The target was a RadC-like JAB domain-containing protein from Halanaerobium.

Target sequence: MVKNYKNKILRTYRKINSTERAVHLFCSVIHFDRRDSKMLAAVAIDPDKKLTTLKIIDQSFDAKNAAPGEIFSKINIDPGSRLIFAQNKFDLPEPSLAEIRFAKNLKEAAELMGIQFIDYLSIAEYDNYLSFKDSKYIKF

Starting minibinder sequence: MLLVQFEVSRSLLEILEERLRVLKEKARERGITLIINFIEDDEDGNRLEVRIYLEPNNNSDSDEAIFEILSLIFELVSEVQRRQ

This is the structural model for those sequences.
Amino acid sequence: MVKNYKNKILRTYRKINSTERAVHLFCSVIHFDRRDSKMLAAVAIDPDKKLTTLKIIDQSFDAKNAAPGEIFSKINIDPGSRLIFAQNKFDLPEPSLAEIRFAKNLKEAAELMGIQFIDYLSIAEYDNYLSFKDSKYIKF
Amino acid sequence: MLLVQFEVSRSLLEILEERLRVLKEKARERGITLIINFIEDDEDGNRLEVRIYLEPNNNSDSDEAIFEILSLIFELVSEVQRRQ
């Protein structure tokens, strides 16, 4: 009963204290597992890891042509904010070289703006995903 | 208070406003006030940023209601995106 299990988790949980919970948020609320286009999105959390902001950054995301610095010019996010970024994938979660380069440049831009870059997630399904931090695709 | 942000074409603004009006009433029935702002995103005004603040009332603050309304917001975003 996958639907009932997801609803129970959503009903009792707002604190994003693990990669698994972040992935479930992107899938269950932002619907990353059901999108028919490449997306980049972010969620912000407070010091207690409670969700404060959800933003769709790009609905036709292409890492080769994306400009990481421009992302922060349009975000209503204060310095000191804590962000988890995510991209969806249609088949396998493993990132391309362009996606790795984009995430690295995005982290550098975030740090210049005083934003805490918590992680960058690559999500194919709620049970098929990876964390760039845990997988060591970029240096934290 | 939660904030949801996404971009929309100005050509879809009328449809989005009507759908958001319905959603705002549904959220109010669940004890959630939606505050919706539109902000010009580029120089010629063809793109708008939508900011939706979700504020639960004092005596109806179920996480379930908040996440149900969030899911409905993102379903609407998907529908609007397909029209672009």

All structures and binding outcomes below were computed, and none was measured.

## Candidate 1: S71K, S78F

Computationally, the binder carrying S71K and S78F bound comparably to the starting design, which was retained. In the binder's second helix, K71 traded serine's hydrogen bond with target H31 for contact with target V29, while F78 lay against target R35, which serine had only grazed. These gains and losses may have cancelled.

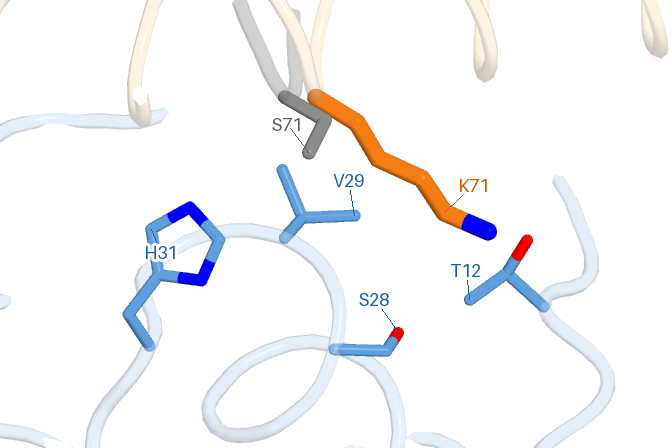
S71K, with the old side chain gray, the new one orange, and target T12, S28, V29 and H31 blue. Here and below, any dashes link polar atoms that lie close in one sampled model; the text counts only contacts that most of the models share.

## Candidate 2: V4Q, E64A

The predicted effect of V4Q and E64A was a sharp drop in binding. The variant could not be placed reliably on the target, so its contacts were unknown. Alanine could not keep the salt bridge from helix residue E64 to target R11, and glutamine put a polar group on the binder's first strand near target L54. Either could have hurt.

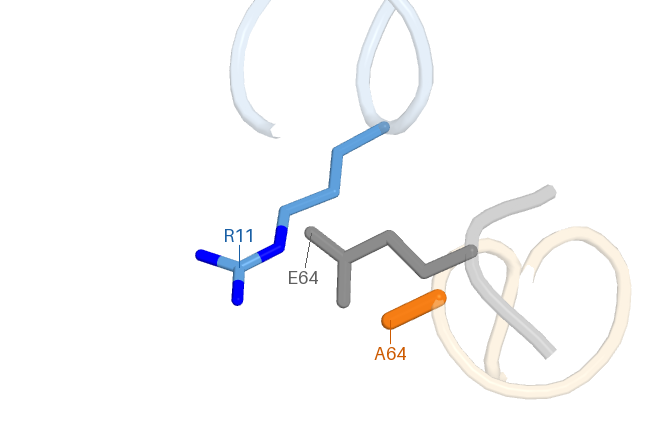
E64A laid onto the earlier design's pose, beside target R11.

## Candidate 3: L3R, D41N, Q81D

L3R, D41N and Q81D were expected to leave affinity about intact, and were not kept. Binder R3 paired with target T52 and L54 as leucine had, through backbone hydrogen bonds that need no particular side chain. Binder D81 retained a hydrogen bond to target S37 but lost those to R35 and Q59. Loop position 41 made no lasting contact either way.

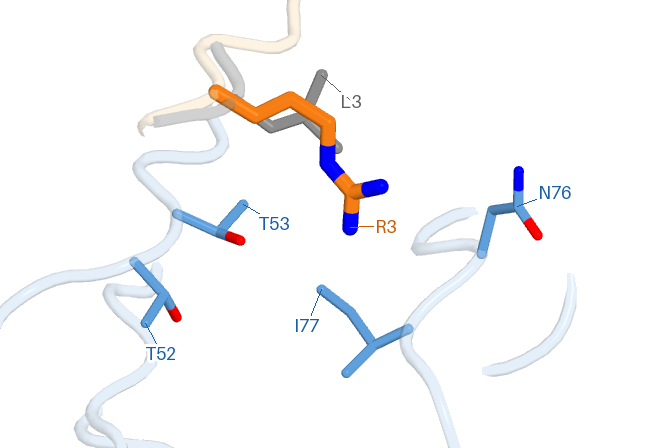
L3R with target T52, T53, N76 and I77.

## Candidate 4: D41M, F74L

D41M and F74L left a much weaker binder in the prediction. Binder M41 stayed off the interface, and L74, on the second helix, touched the same hydrophobic patch as phenylalanine: target V29, I30, L54 and I56. However, the helix lost its salt bridge to target R11 and contacts with target H31. The smaller side chain may have seated it differently, though D41M could have contributed.

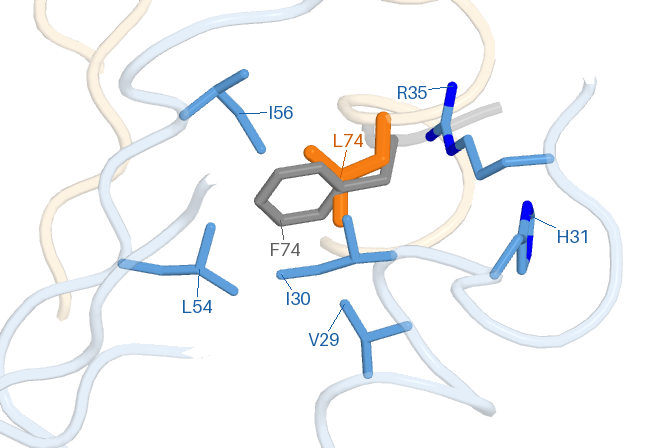
F74L among target V29, I30, H31, R35, L54 and I56.

## Candidate 5: L3R, Q5E

Under L3R and Q5E, predicted binding was better, making this the best design so far. On the binder's first strand, E5 kept glutamine's backbone bonds to target L54 and I56 and added a salt bridge to target K55, already a partner of binder E49. Binder R3 made the same contacts as leucine, so the new charge pair seemed the likelier cause, although it was not tested alone.

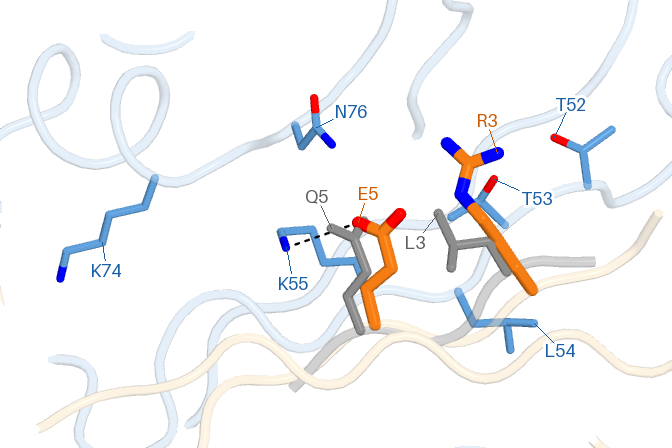
Q5E and L3R with target T52, T53, L54 and K55.

## Candidate 6: F74A, E75R, S78G

The variant with F74A, E75R and S78G was predicted to bind less tightly than the best design so far. Binder A74 reached only I30 in the target's hydrophobic patch. E75R replaced a salt bridge to target R34 with a like charge, while binder position 78 remained marginal. Lost packing, lost attraction and glycine's tendency to loosen helices were all plausible causes.

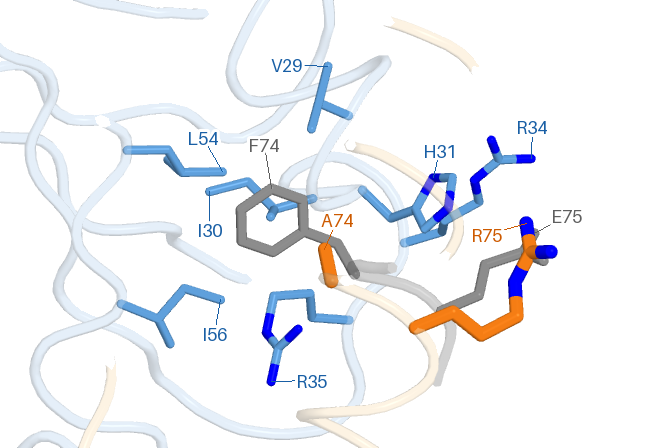
F74A and E75R with target V29, I30, H31, R34, L54 and I56.

## Candidate 7: M1F, E5L, E49R

Computationally, the binder carrying M1F, E5L and E49R bound far less well than the best design so far. Binder L5 preserved the backbone pairing, but both salt bridges to target K55 vanished, and R49 on the third strand lay against target K74 instead. Binder position 1 only brushed target T52 either way. That pointed to the value of acidic partners for the target lysine.

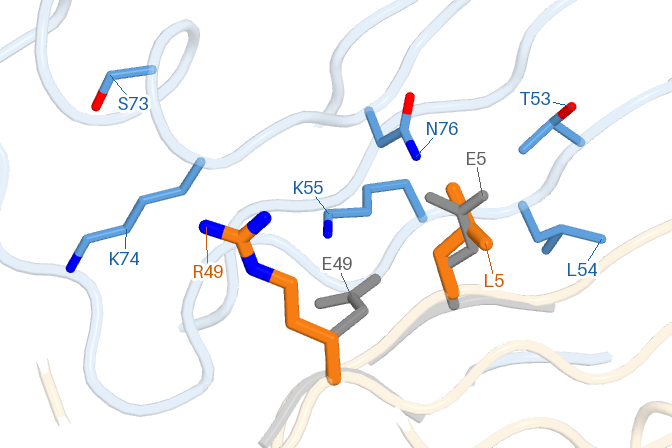
E5L and E49R with target T53, L54, K55 and K74.

## Candidate 8: D61Y, F74Y

The modelled effect of D61Y and F74Y was greatly reduced target engagement, with no trustworthy bound structure to explain it. Tyrosine's hydroxyl may have been costly to bury where binder F74 met the hydrophobic patch. Binder D61 had no stable target contact, but replacing it could have disturbed its loop.

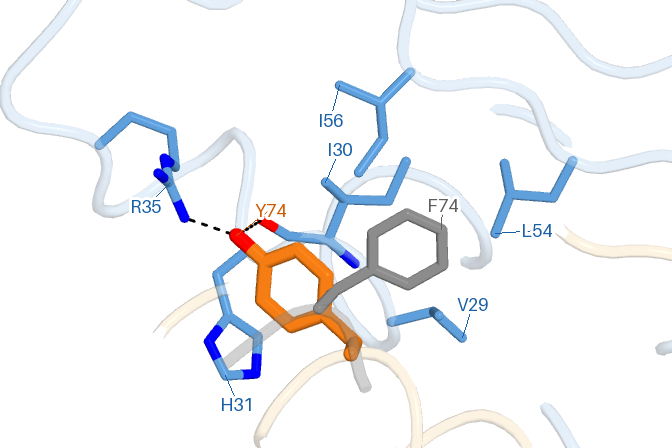
F74Y with target V29, I30, H31, R35, L54 and I56.

## Candidate 9: E5A, R82L

E5A and R82L were expected to lower affinity substantially. Binder A5 kept the backbone pairing but lost the salt bridge to target K55, and R82L removed another, between the end of the second helix and target D36. This again fitted a preference for glutamate at binder position 5, though the two losses could not be separated.

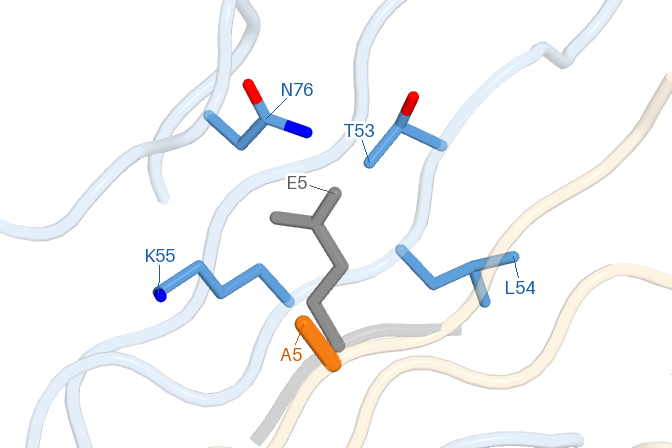
E5A with target T53, L54, K55 and N76.

## Candidate 10: F67M, S71K, S78F

F67M, S71K and S78F made a stronger predicted binder, and all three were carried forward. The binder shifted on the target. Where F67 had touched target Y13 and R14, the flexible methionine also reached T12 and L51. Binder F78 lay against target H31, R34 and R35, while binder K71 gave up serine's hydrogen bonding to target H31.

S71K and S78F had been neutral together in candidate 1, which suggested that M67 mattered, perhaps in combination with them or with the strand changes adopted since.

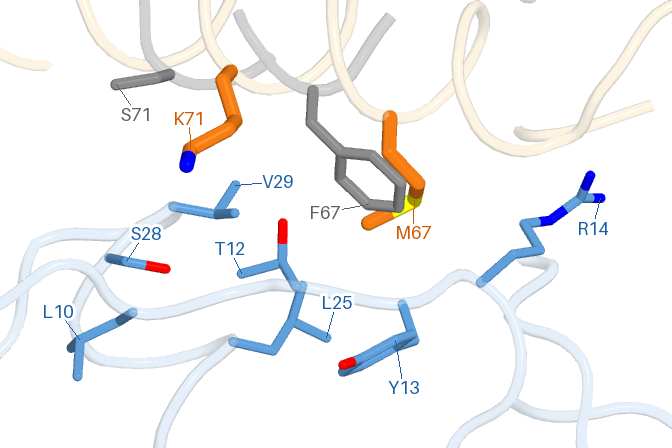
F67M and S71K with target L10, T12, Y13, R14, S28 and V29.

## Candidate 11: R51S, K71T

Under R51S and K71T, predicted binding was essentially unaffected, and neither was adopted. Binder R51 had only skimmed target N76, and serine lost that touch. Binder T71, like lysine, just grazed target T12 and V29. Neither long, basic side chain appeared to contribute much.

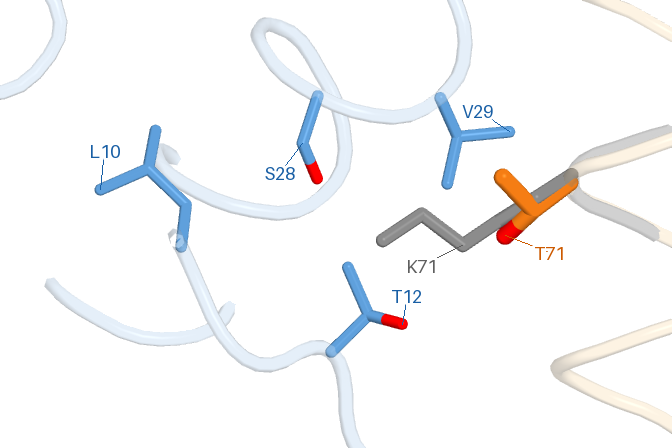
K71T with target L10, T12, S28 and V29.

## Candidate 12: F74G, V77H

The variant with F74G and V77H was predicted to bind more tightly, and became the best design so far. Glycine surrendered the ring's hydrophobic packing. One helical turn along, binder H77 hydrogen-bonded to target R35 and Q59 and rested against I56, where valine had made only glancing contact.

Those bonds may have helped, or removing the ring may have suited the shifted pose. The earlier replacements of binder F74 had all preceded that shift, so its value may have depended on context.

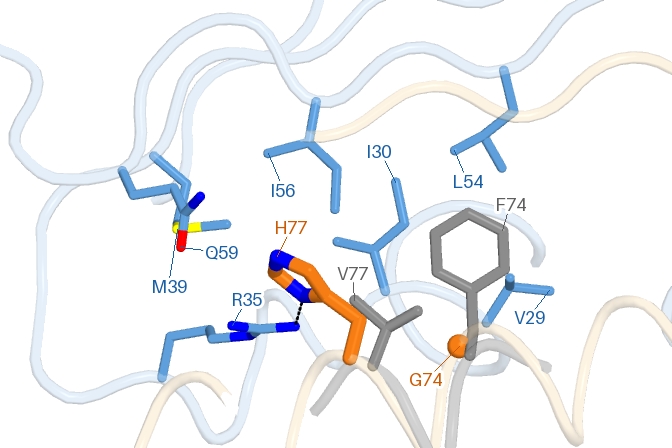
F74G and V77H with target V29, I30, R35, L54, I56 and Q59.

## Candidate 13: I15L, R51V

Computationally, the binder carrying I15L and R51V bound comparably to the best design so far, which stayed in place. Position 15, in the binder's first helix, had no persistent target contact before or after, and R51V lost only a faint touch on target N76.

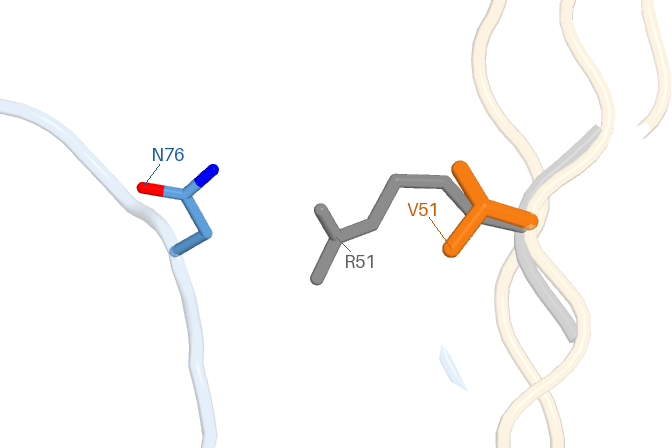
R51V beside target N76.

## Candidate 14: R3S, H77V

R3S and H77V were expected to preserve affinity, and were not kept. Binder S3 maintained the strand pairing and hydrogen-bonded to target T53 in place of N76. Binder V77 lost histidine's bonds to target R35 and Q59. Unless serine compensated, those bonds were dispensable, so the contacts did not fully explain candidate 12's gain.

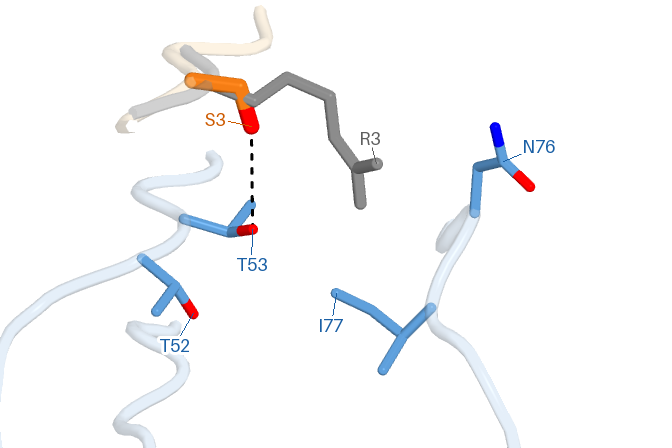
R3S with target T52, T53, N76 and I77.

## Candidate 15: V8I, T33D, Q81D

With V8I, T33D and Q81D, modelled target engagement was level with the best design so far, which was retained. Binder strand positions 8 and 33 stayed clear of the target. Binder Q81 had hydrogen-bonded to target R35, S37 and Q59. Aspartate kept the Q59 bond, lost S37 and formed a salt bridge with R35, apparently an even trade.

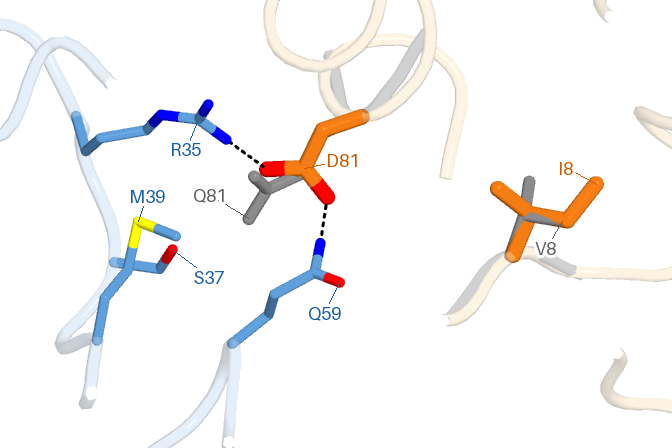
Q81D and V8I, with target R35, S37, M39 and Q59.

## Candidate 16: E75Q, Q81D

E75Q and Q81D left an about equally good binder in the prediction, and were not adopted. Binder D81 repeated its previous trade, and Q75 turned a light touch on target H31 into a hydrogen bond. Such bonds often gain little, because water competes for the same groups.

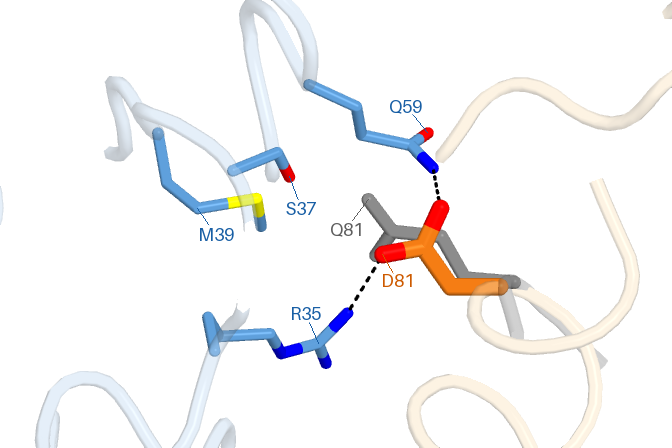
Q81D with target R35, S37, M39 and Q59.

## The final design and its lessons

Candidate 12 was the best overall, carrying L3R, Q5E, F67M, S71K, F74G, V77H and S78F. It was predicted to bind far better than the starting design, with a confidently modelled interface.

Final sequence: MLRVEFEVSRSLLEILEERLRVLKEKARERGITLIINFIEDDEDGNRLEVRIYLEPNNNSDSDEAIMEILKLIGELHFEVQRRQ

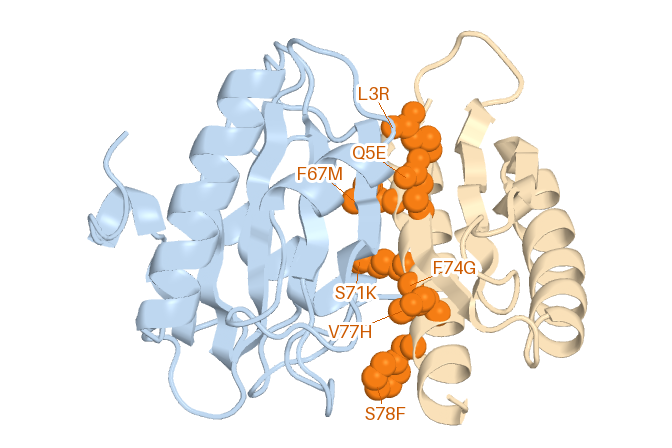
The final complex, with the target pale blue, the binder pale orange and side chains that differ from the start as orange spheres.

The predictions favored a binder strand paired through positions 3 and 5 with the backbone of target T52, L54 and I56, and glutamates at binder positions 5 and 49 facing target K55. Along the second helix, the preferred design placed acidic D63 near target R14 and K50, flexible M67 against target T12, Y13, R14 and L51, hydrophobic L70 on target V29 and L54, and aromatic F78 over target H31, R34 and R35. Glutamine or aspartate served at binder position 81, and positions 3, 51 and 71 tolerated varied side chains.

The predictions argued against removing the acids around target K55, and against combinations that stripped salt bridges from the helix. Binder position 74 needed the most care: candidates with leucine, alanine or tyrosine fared worse, and the gain with glycine came alongside H77 in an already shifted interface, so that position was best judged together with its neighbors.